# Design review: nanobody variants against a bacterial HPt domain-containing protein

The target is a bacterial HPt domain-containing protein.

Target sequence: MKYSVVIDRDLEDLIPGFLQKRQEDINAIVTAADSKDSETIRVIGHTLKGIGGGYGFDRITELGAAIEQAGKQQEPVRARELAQELKQYLEVVEICYE

Starting nanobody, numbered sequentially along the chain: DVQLVESGGGLVQPGGSLRLSCAASGFTFGIITMGWFRQAPGKEREFIGAIEVPANSPFYAVSEKGRFTISRDNSKNTLYLQMNSLRPEDTAVYYCAAVALRPGGRTLSLYWGQGTLVTVSS

In silico complex, binder last:
């Protein structure tokens, strides 16, 4: 599956750290899911939705909203599945700088 | 008027510590990210790390070795950089930056402070 995002070139130096932070979020969701910590899942999902929307990563926004909902519904298995989808997206997303 | 003001720079001996501050004012839009960069004389500007404002969650340049810690005071819109185990090669002008959505635009913009000088010398 191919995804692309256009980012302001002035932000290019931030992007590697930004993406690494998303891997930390994935790990935190998995840990929270394993301990059935639905509030942590909700909070991380909410943050991903906002950060995705702000930077223009539409897929991160979609997954963030779904992860937030999984936290609200106390669905840790679904949250773990969504974290895997986020991981797969980050492995393939193409970032273009303008 | 958007303003970022850094403070806390100065002369410090190798092995020492400094804490830099950056006060943000005049942002009428949500700041998404605040961060630190540095530029040594004759070198390109280098990203140090940033903090994501909603979650107050820091991230660092891939090359960062754990001597620097970024934090933010949620109530004051003030960003901090704690620098430990300083070395002569850390000598640089340190810049605060903020990423925010421009008024009436769809794109993020990076706003810069004026910088604060850190000199690490024996």
């Amino acid at each position: 599956m191919k995804y692309s995002v256009v980012i302001d070139r002035d932000l290019e130096d931030l992007i590697p750290g930004f993406l690494q932070k998303r891997q930390e979020d994935i790990n935190a969701i998995v840990t929270a899911a394993d301990s059935k910590d639905s509030e942590t899942i909700r909070v991380i999902g909410h943050t991903l939705k906002g950060i995705g929307g702000g930077y223009g990563f539409d897929r991160i926004t979609e997954l963030g909203a779904a992860i937030e909902q999984a936290g609200k519904q106390q669905e840790p298995v679904r949250a773990r599945e969504l974290a895997q989808e986020l991981k797969q997206y980050l492995e393939v997303v193409e970032i273009c700088y303008e | 008027d958007v303003q970022l003001v850094e403070s806390g720079g100065g002369l410090v001996q190798p092995g020492g510590s400094l804490r830099l501050s950056c006060a943000a004012s005049g942002f009428t839009f949500g700041i998404i990210t605040m961060g630190w960069f540095r530029q040594a004389p004759g070198k390109e500007r280098e990203f140090i790390g940033a903090i994501e404002v909603p979650a107050n969650s820091p991230f660092y340049a891939v090359s960062e070795k754990g001597r620097f810690t970024i934090s933010r005071d949620n109530s004051k819109n003030t960003l901090y950089l704690q620098m430990n185990s300083l070395r002569p090669e850390d000598t640089a002008v340190y810049y605060c930056a903020a990423v925010a959505l421009r008024p009436g635009g769809r794109t993020l913009s990076l706003y810069w402070g004026q910088g604060t000088l850190v000199t690490v010398s024996s």

Every structure and outcome here is a computed prediction, and no binding has been measured.

## Design 1: I32P, F59Y and L108I

In the starting nanobody, the initial reference, I32 in CDR1 touches target G54 and Y55. F59 in CDR2 lies against target L14, G17, F18 and K21, and L108 in CDR3 meets target L11, G54 and Y55.

Together the edits are predicted to destabilize the complex, and none is kept. P32 only grazes target I51, Y59 loses target L14 and F18, and I108 keeps the same partners. Binder T33 also loses its hydrogen bond to target Y55. Proline may distort the loop, or the added hydroxyl may suit a nonpolar patch poorly, but neither effect is isolated.

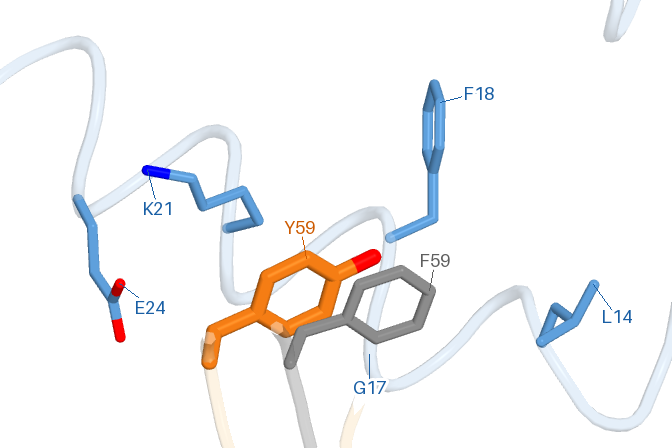
F59Y near target L14, G17, F18 and K21, with the old side chain gray, the new one orange and target residues blue. Throughout, dashed lines are the polar contacts of just the one model drawn; a bond that most other predictions lack is treated as absent in the text.

## Design 2: V99Y

V99 in CDR3 touches target L11. With tyrosine here, predicted affinity rises, and this design becomes the reference.

Y99 reaches both L11 and L14 of the target, and binder L108 gains a backbone-to-backbone hydrogen bond with target G54. Broader cover of the leucines probably outweighs what is given up: binder I32 leaves target G54 and Y55, and binder L110 leaves target L11.

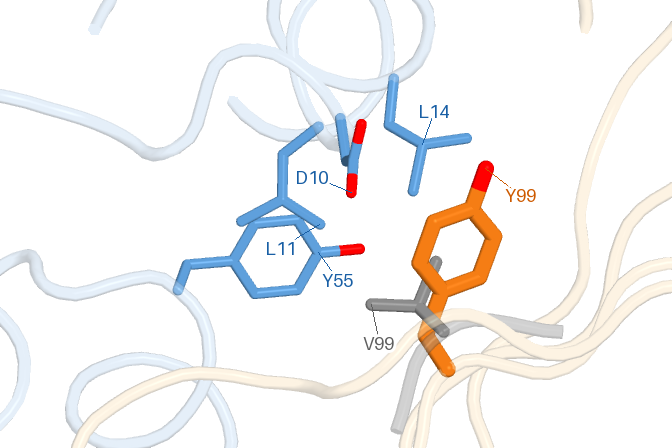
V99Y with target D10, L11, L14 and Y55.

## Design 3: Y99N

A small polar amide replaces the ring that spans target L11 and L14. The predicted loss is large, and Y99 stays.

N99 makes only glancing contact with target L11, L14, G54 and Y55. The nanobody shifts, and its L108 loses the backbone bond to target G54. Asparagine is probably too short and too polar to cover the leucines.

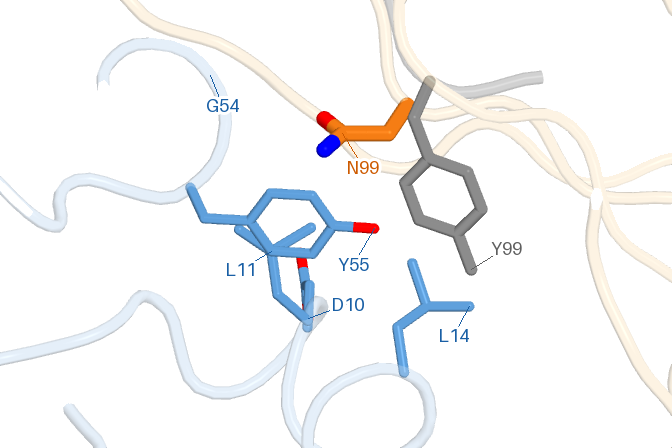
Y99N with target D10, L11, L14, G54 and Y55.

## Design 4: F59M

In the reference, binder F59 rests on target L14, G17 and K21. Methionine is predicted to destabilize the complex severely and is not kept.

The nanobody can no longer be placed reliably, so its new contacts are unknown. Target G17 has no side chain, and the shallow spot it leaves on the helix may suit a flat ring better than a flexible chain.

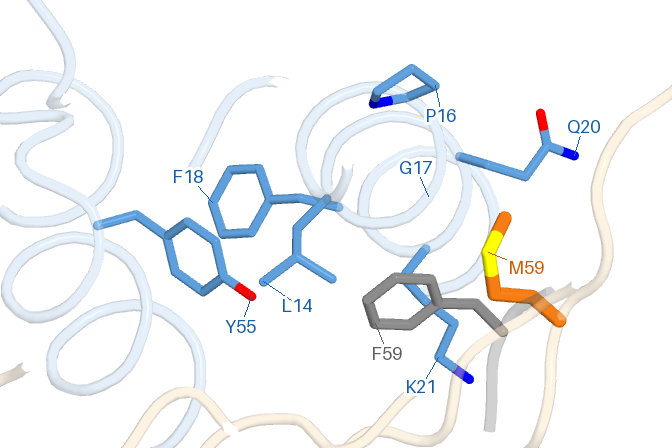
F59M with target L14, G17, F18 and K21.

## Design 5: F59V

Valine, small and branched, replaces the same ring over target L14, G17 and K21. Predicted affinity falls sharply, so F59 remains.

Again there is no trustworthy arrangement to inspect. Since methionine and valine are both nonpolar, hydrophobicity alone appears insufficient, and the size and shape of the ring probably matter.

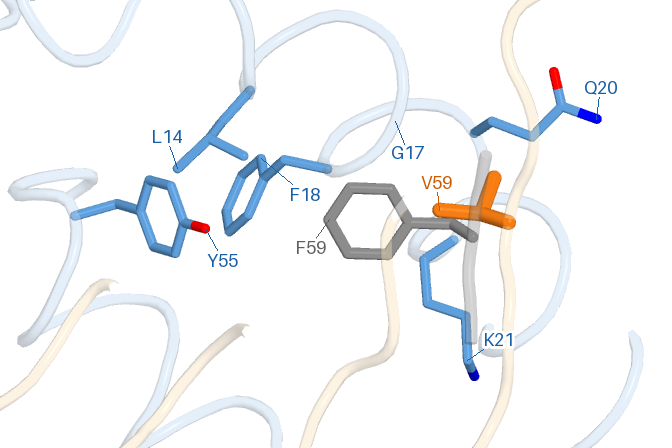
F59V with target L14, G17, F18 and K21.

## Design 6: T33W

T33 in CDR1 forms a hydrogen bond with target Y55. The predicted effect of tryptophan is negative, and the reference is unchanged.

W33 still bonds to target Y55 and now presses against it and against target L11 and L14. However, the nanobody moves: its Y99 trades those leucines for target G54, its F37 leaves target D13, and its V62 meets target P16. The bulky indole seems to compete for a surface that Y99 already serves.

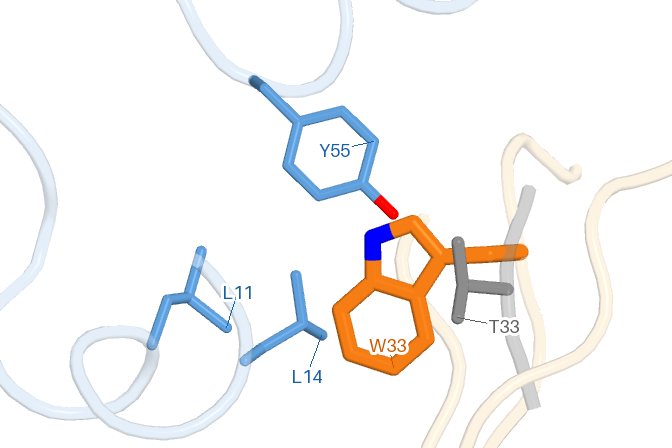
T33W with target L11, L14 and Y55.

## Design 7: Y99L

Leucine puts an aliphatic side chain where binder Y99 touches target L11 and L14. The result is a predicted loss, and the edit is dropped.

L99 contacts target L11 and Y55 but misses L14, and the backbone bond between binder L108 and target G54 disappears. Leucine suits the nonpolar surface but probably lacks the reach of tyrosine.

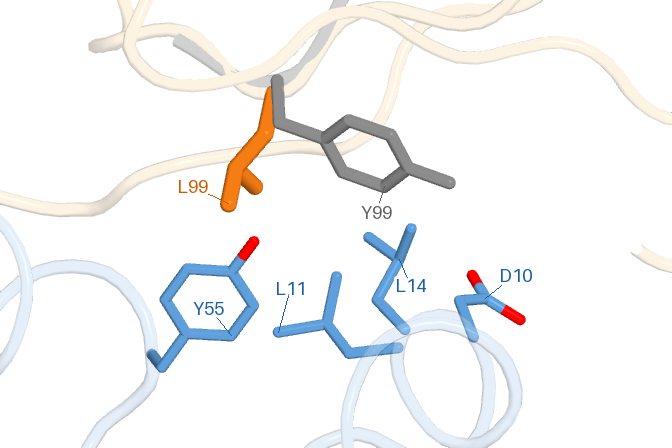
Y99L with target D10, L11, L14 and Y55.

## Design 8: Y99F

This edit removes only the hydroxyl from the ring lying on target L11 and L14. Predicted affinity falls, and tyrosine is retained.

F99 still touches both leucines, while binder F37, in the framework, loses target D13. The hydroxyl seems to matter, but it has no evident hydrogen bond to the target in the reference, so the contacts do not fully explain why.

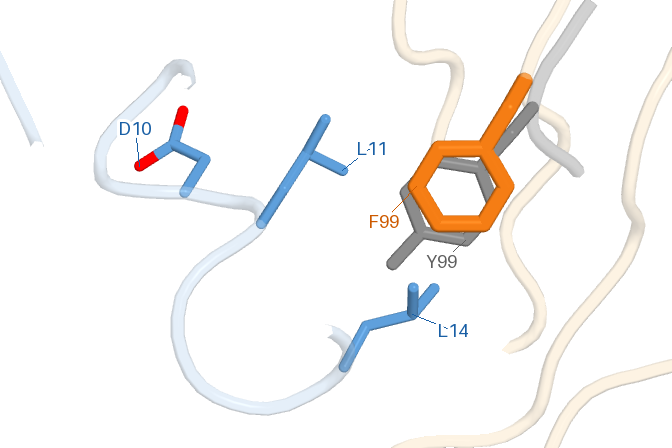
Y99F with target D10, L11 and L14.

## Design 9: E52M

E52 in CDR2 forms a salt bridge with target R22. Uncharged methionine has a strongly negative predicted effect and is not carried forward.

M52 settles against target I51 and Y55, and the nanobody shifts. New contacts appear elsewhere, but binder S57 loses its hydrogen bond to target K21, binder Y99 loses target L14, and binder L108 loses target L11. The salt bridge probably helps set the orientation of the whole interface.

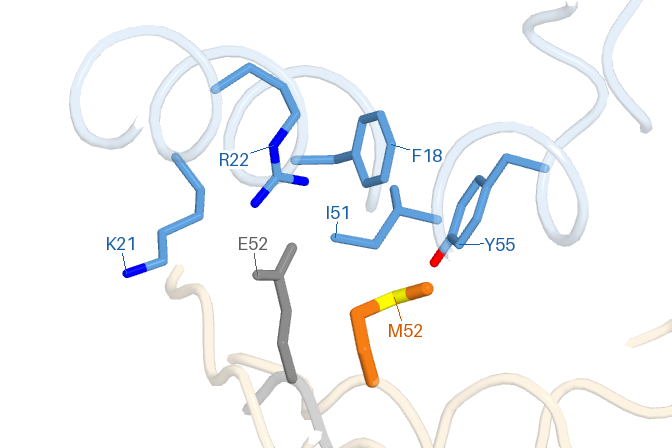
E52M with target F18, K21, R22, I51 and Y55.

## Design 10: T107R

T107 in CDR3 only brushes target D8 and G54. Arginine is predicted to stabilize the complex, and it joins Y99 in the new reference.

R107 forms a salt bridge with target D58, hydrogen-bonds to the backbone of target G53 and lies over target G56. The backbone of binder P58 also gains a hydrogen bond to target K21. Arginine's length and positive charge likely let it use partners beyond threonine's reach.

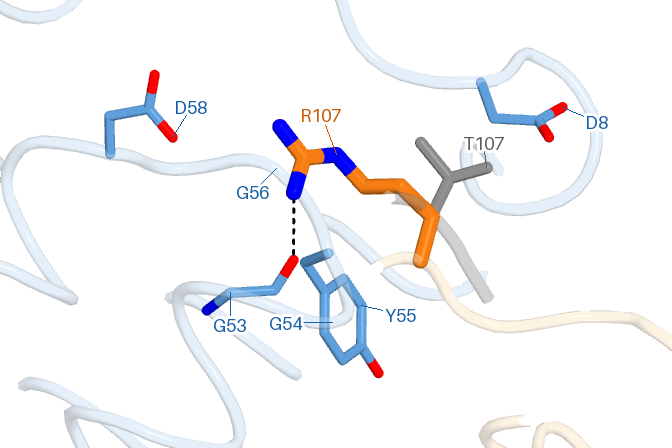
T107R with target D8, G53, G54, G56 and D58.

## Design 11: L108A

Binder L108 sits against target L11, G54 and Y55, with its backbone bonded to that of G54. Trimming it to alanine brings a predicted loss, so leucine stays.

A108 retains only a contact with target G54, without the bond. Binder Y99 gains a hydrogen bond to the target G54 backbone but leaves target L14, and binder R107 loses its bond to target G53. The leucine probably both fills space and holds CDR3 in position.

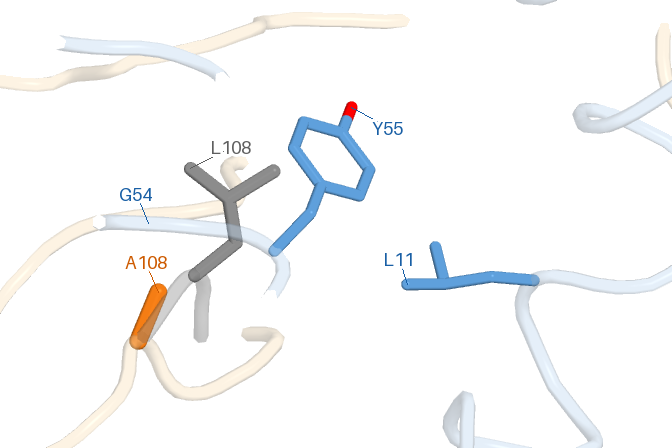
L108A with target L11, G54 and Y55.

## Design 12: L108V

Valine is a more modest shortening of the leucine that meets target L11, G54 and Y55. The predicted effect is negative, and the reference stands.

V108 preserves the backbone bond and the contacts with target G54 and Y55, but falls short of target L11. Both smaller residues miss L11, which suggests that reaching it is part of leucine's value. Both designs also lose the bond from binder P58 to target K21.

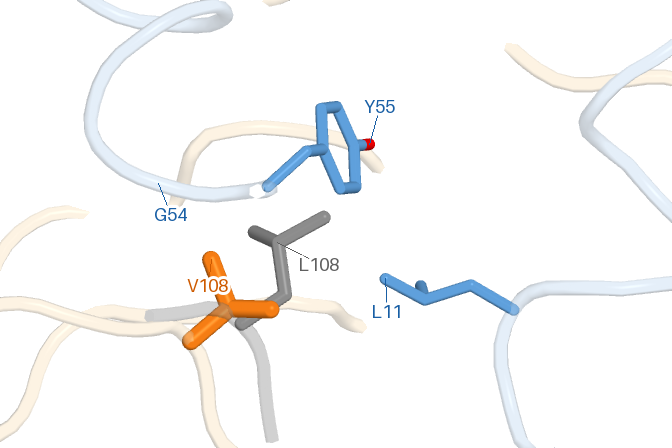
L108V with target L11, G54 and Y55.

## Design 13: L101T

L101 in CDR3 has only marginal contact with target G54. Threonine is predicted to destabilize the complex and is set aside.

T101 makes no lasting contact with the target. Elsewhere, binder E52 and P58 lose interactions with target K21, and binder R107 loses its bond to target G53. The effect may be indirect, with leucine supporting the shape of the loop.

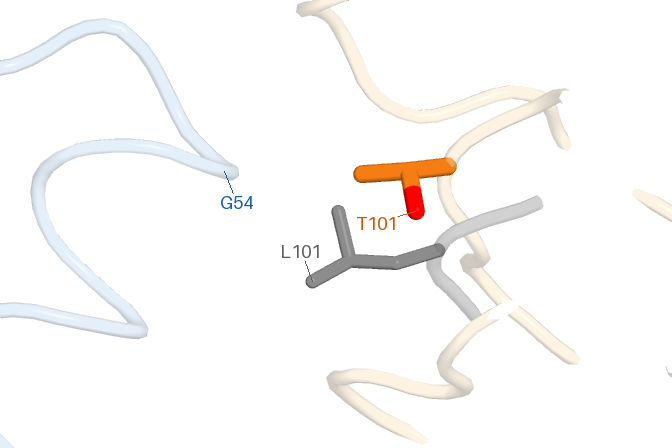
L101T with target G54.

## Design 14: Y99F

The ring over target L11 and L14 loses its hydroxyl again, now in a nanobody carrying R107. This time the predicted loss is large, and Y99 is kept.

F99 holds target L11 but not L14. Binder E52 and P58 lose their interactions with target K21, and binder R107 its bond to target G53. The greater cost than in design 8 suggests that tyrosine helps maintain the geometry on which these newer contacts depend.

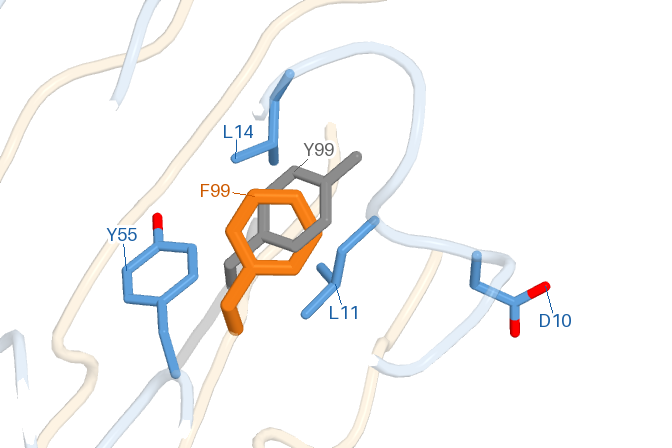
Y99F with target D10, L11, L14 and Y55.

## Design 15: G30R, P54A and L110R

Binder G30 in CDR1 and P54 in CDR2 have no persistent target partners, while L110 in CDR3 touches target D10. The combination yields a predicted gain, and all three edits enter the reference.

R110 stays against target D10 and adds a salt bridge to its side chain and a hydrogen bond to its backbone. Binder R30 and A54 remain unengaged, and binder T33 loses its bond to target Y55. Pairing a positive charge with the aspartate is the likeliest explanation, although the edits are not tested separately.

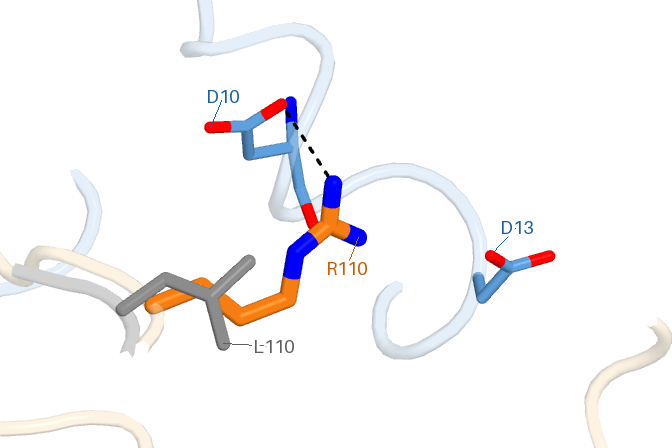
L110R with target D10 and D13.

## Design 16: R106S

R106 in CDR3 skims target G53 and G54. With serine, predicted affinity is essentially unchanged, and the reference keeps R106.

S106 touches the same glycines just as lightly, so this side chain probably contributes little. Binder R107 loses its salt bridge to target D58, and the contacts do not explain why that carries no clear cost.

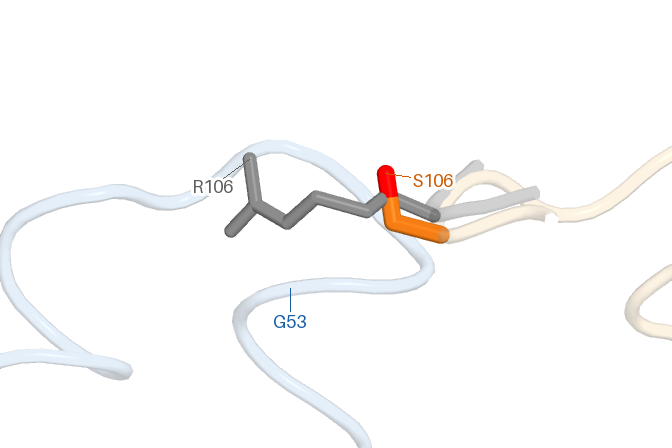
R106S with target G53.

## Design 17: Y99V, P103A and R110M

All three edits lie in CDR3, where Y99 covers target L11 and L14, P103 has no regular target contact, and R110 pairs with target D10. Predicted affinity falls steeply, and none is adopted.

V99 reaches only target L11, and A103 remains without a partner. M110 touches target D10 and L14 but loses arginine's polar bonds. Reduced leucine cover and the missing charge pair could both contribute.

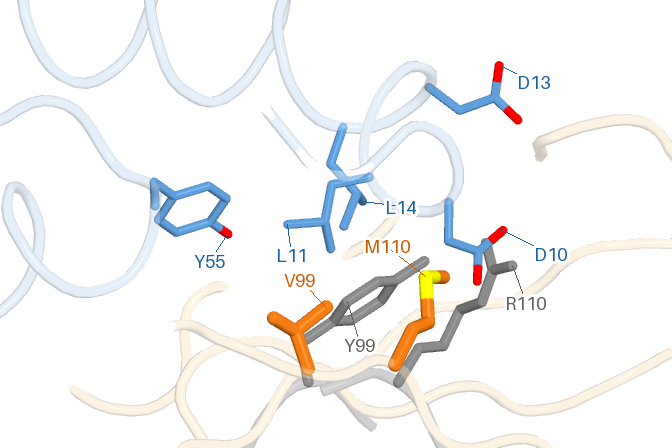
R110M and Y99V with target D10, L11, D13, L14 and Y55.

## Design 18: Y99V

Valine replaces the tyrosine over target L11 and L14, with no accompanying edits. The predicted effect is strongly negative, and the reference holds.

V99 keeps only target L11. Binder I32, T33 and F47 lose target I51, L14 and D13, respectively, and a new salt bridge from binder R110 to target D13 does not compensate. Valine is probably too short for this site, and this edit alone could account for much of the predicted loss in design 17.

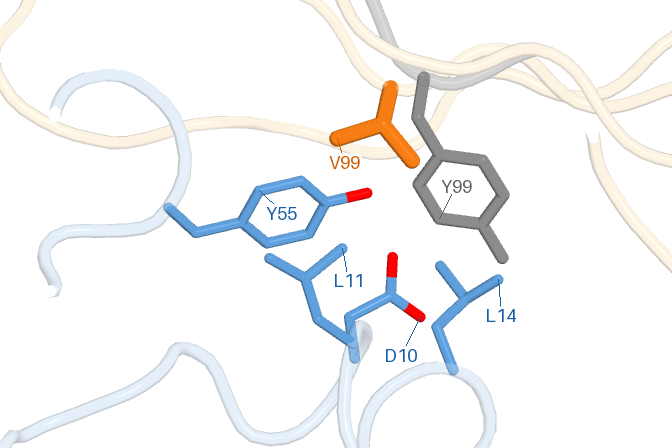
Y99V with target D10, L11, L14 and Y55.

## The best design and what the target favors

Design 15 ranks best, with a confidently modelled interface and a large predicted gain over the start. It carries G30R, P54A, V99Y, T107R and L110R.

Final sequence: DVQLVESGGGLVQPGGSLRLSCAASGFTFRIITMGWFRQAPGKEREFIGAIEVAANSPFYAVSEKGRFTISRDNSKNTLYLQMNSLRPEDTAVYYCAAYALRPGGRRLSRYWGQGTLVTVSS

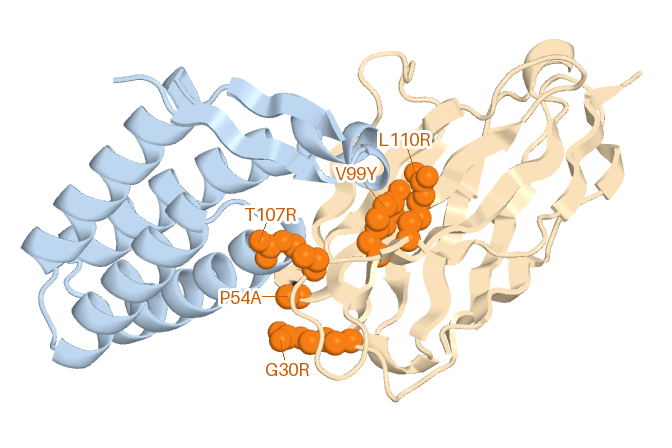
The final complex, with the target pale blue, the binder pale orange and side chains that differ from the start as orange spheres.

The predictions favor closely fitted cover of the target's nonpolar helical surface. On the binder, that means tyrosine at 99 across target L11 and L14, phenylalanine at 59 over target L14, G17 and K21, and leucine at 108 against target L11, G54 and Y55. Binder I32, T33, F37 and F47 add supporting contacts.

Around this core, they favor complementary charges: binder E52 opposite target R22, binder R107 by target D58 and the G53 backbone, and, less certainly, binder R110 opposite target D10. Binder S57 and the P58 backbone supply hydrogen bonds to target K21.

They disfavor replacing binder Y99, even with phenylalanine, removing the ring at 59 or the charge at 52, and shortening L108. Tryptophan at 33 and threonine at 101 also bring predicted losses, which suggests judging each side chain by what it does to its neighbors as well as by what it touches.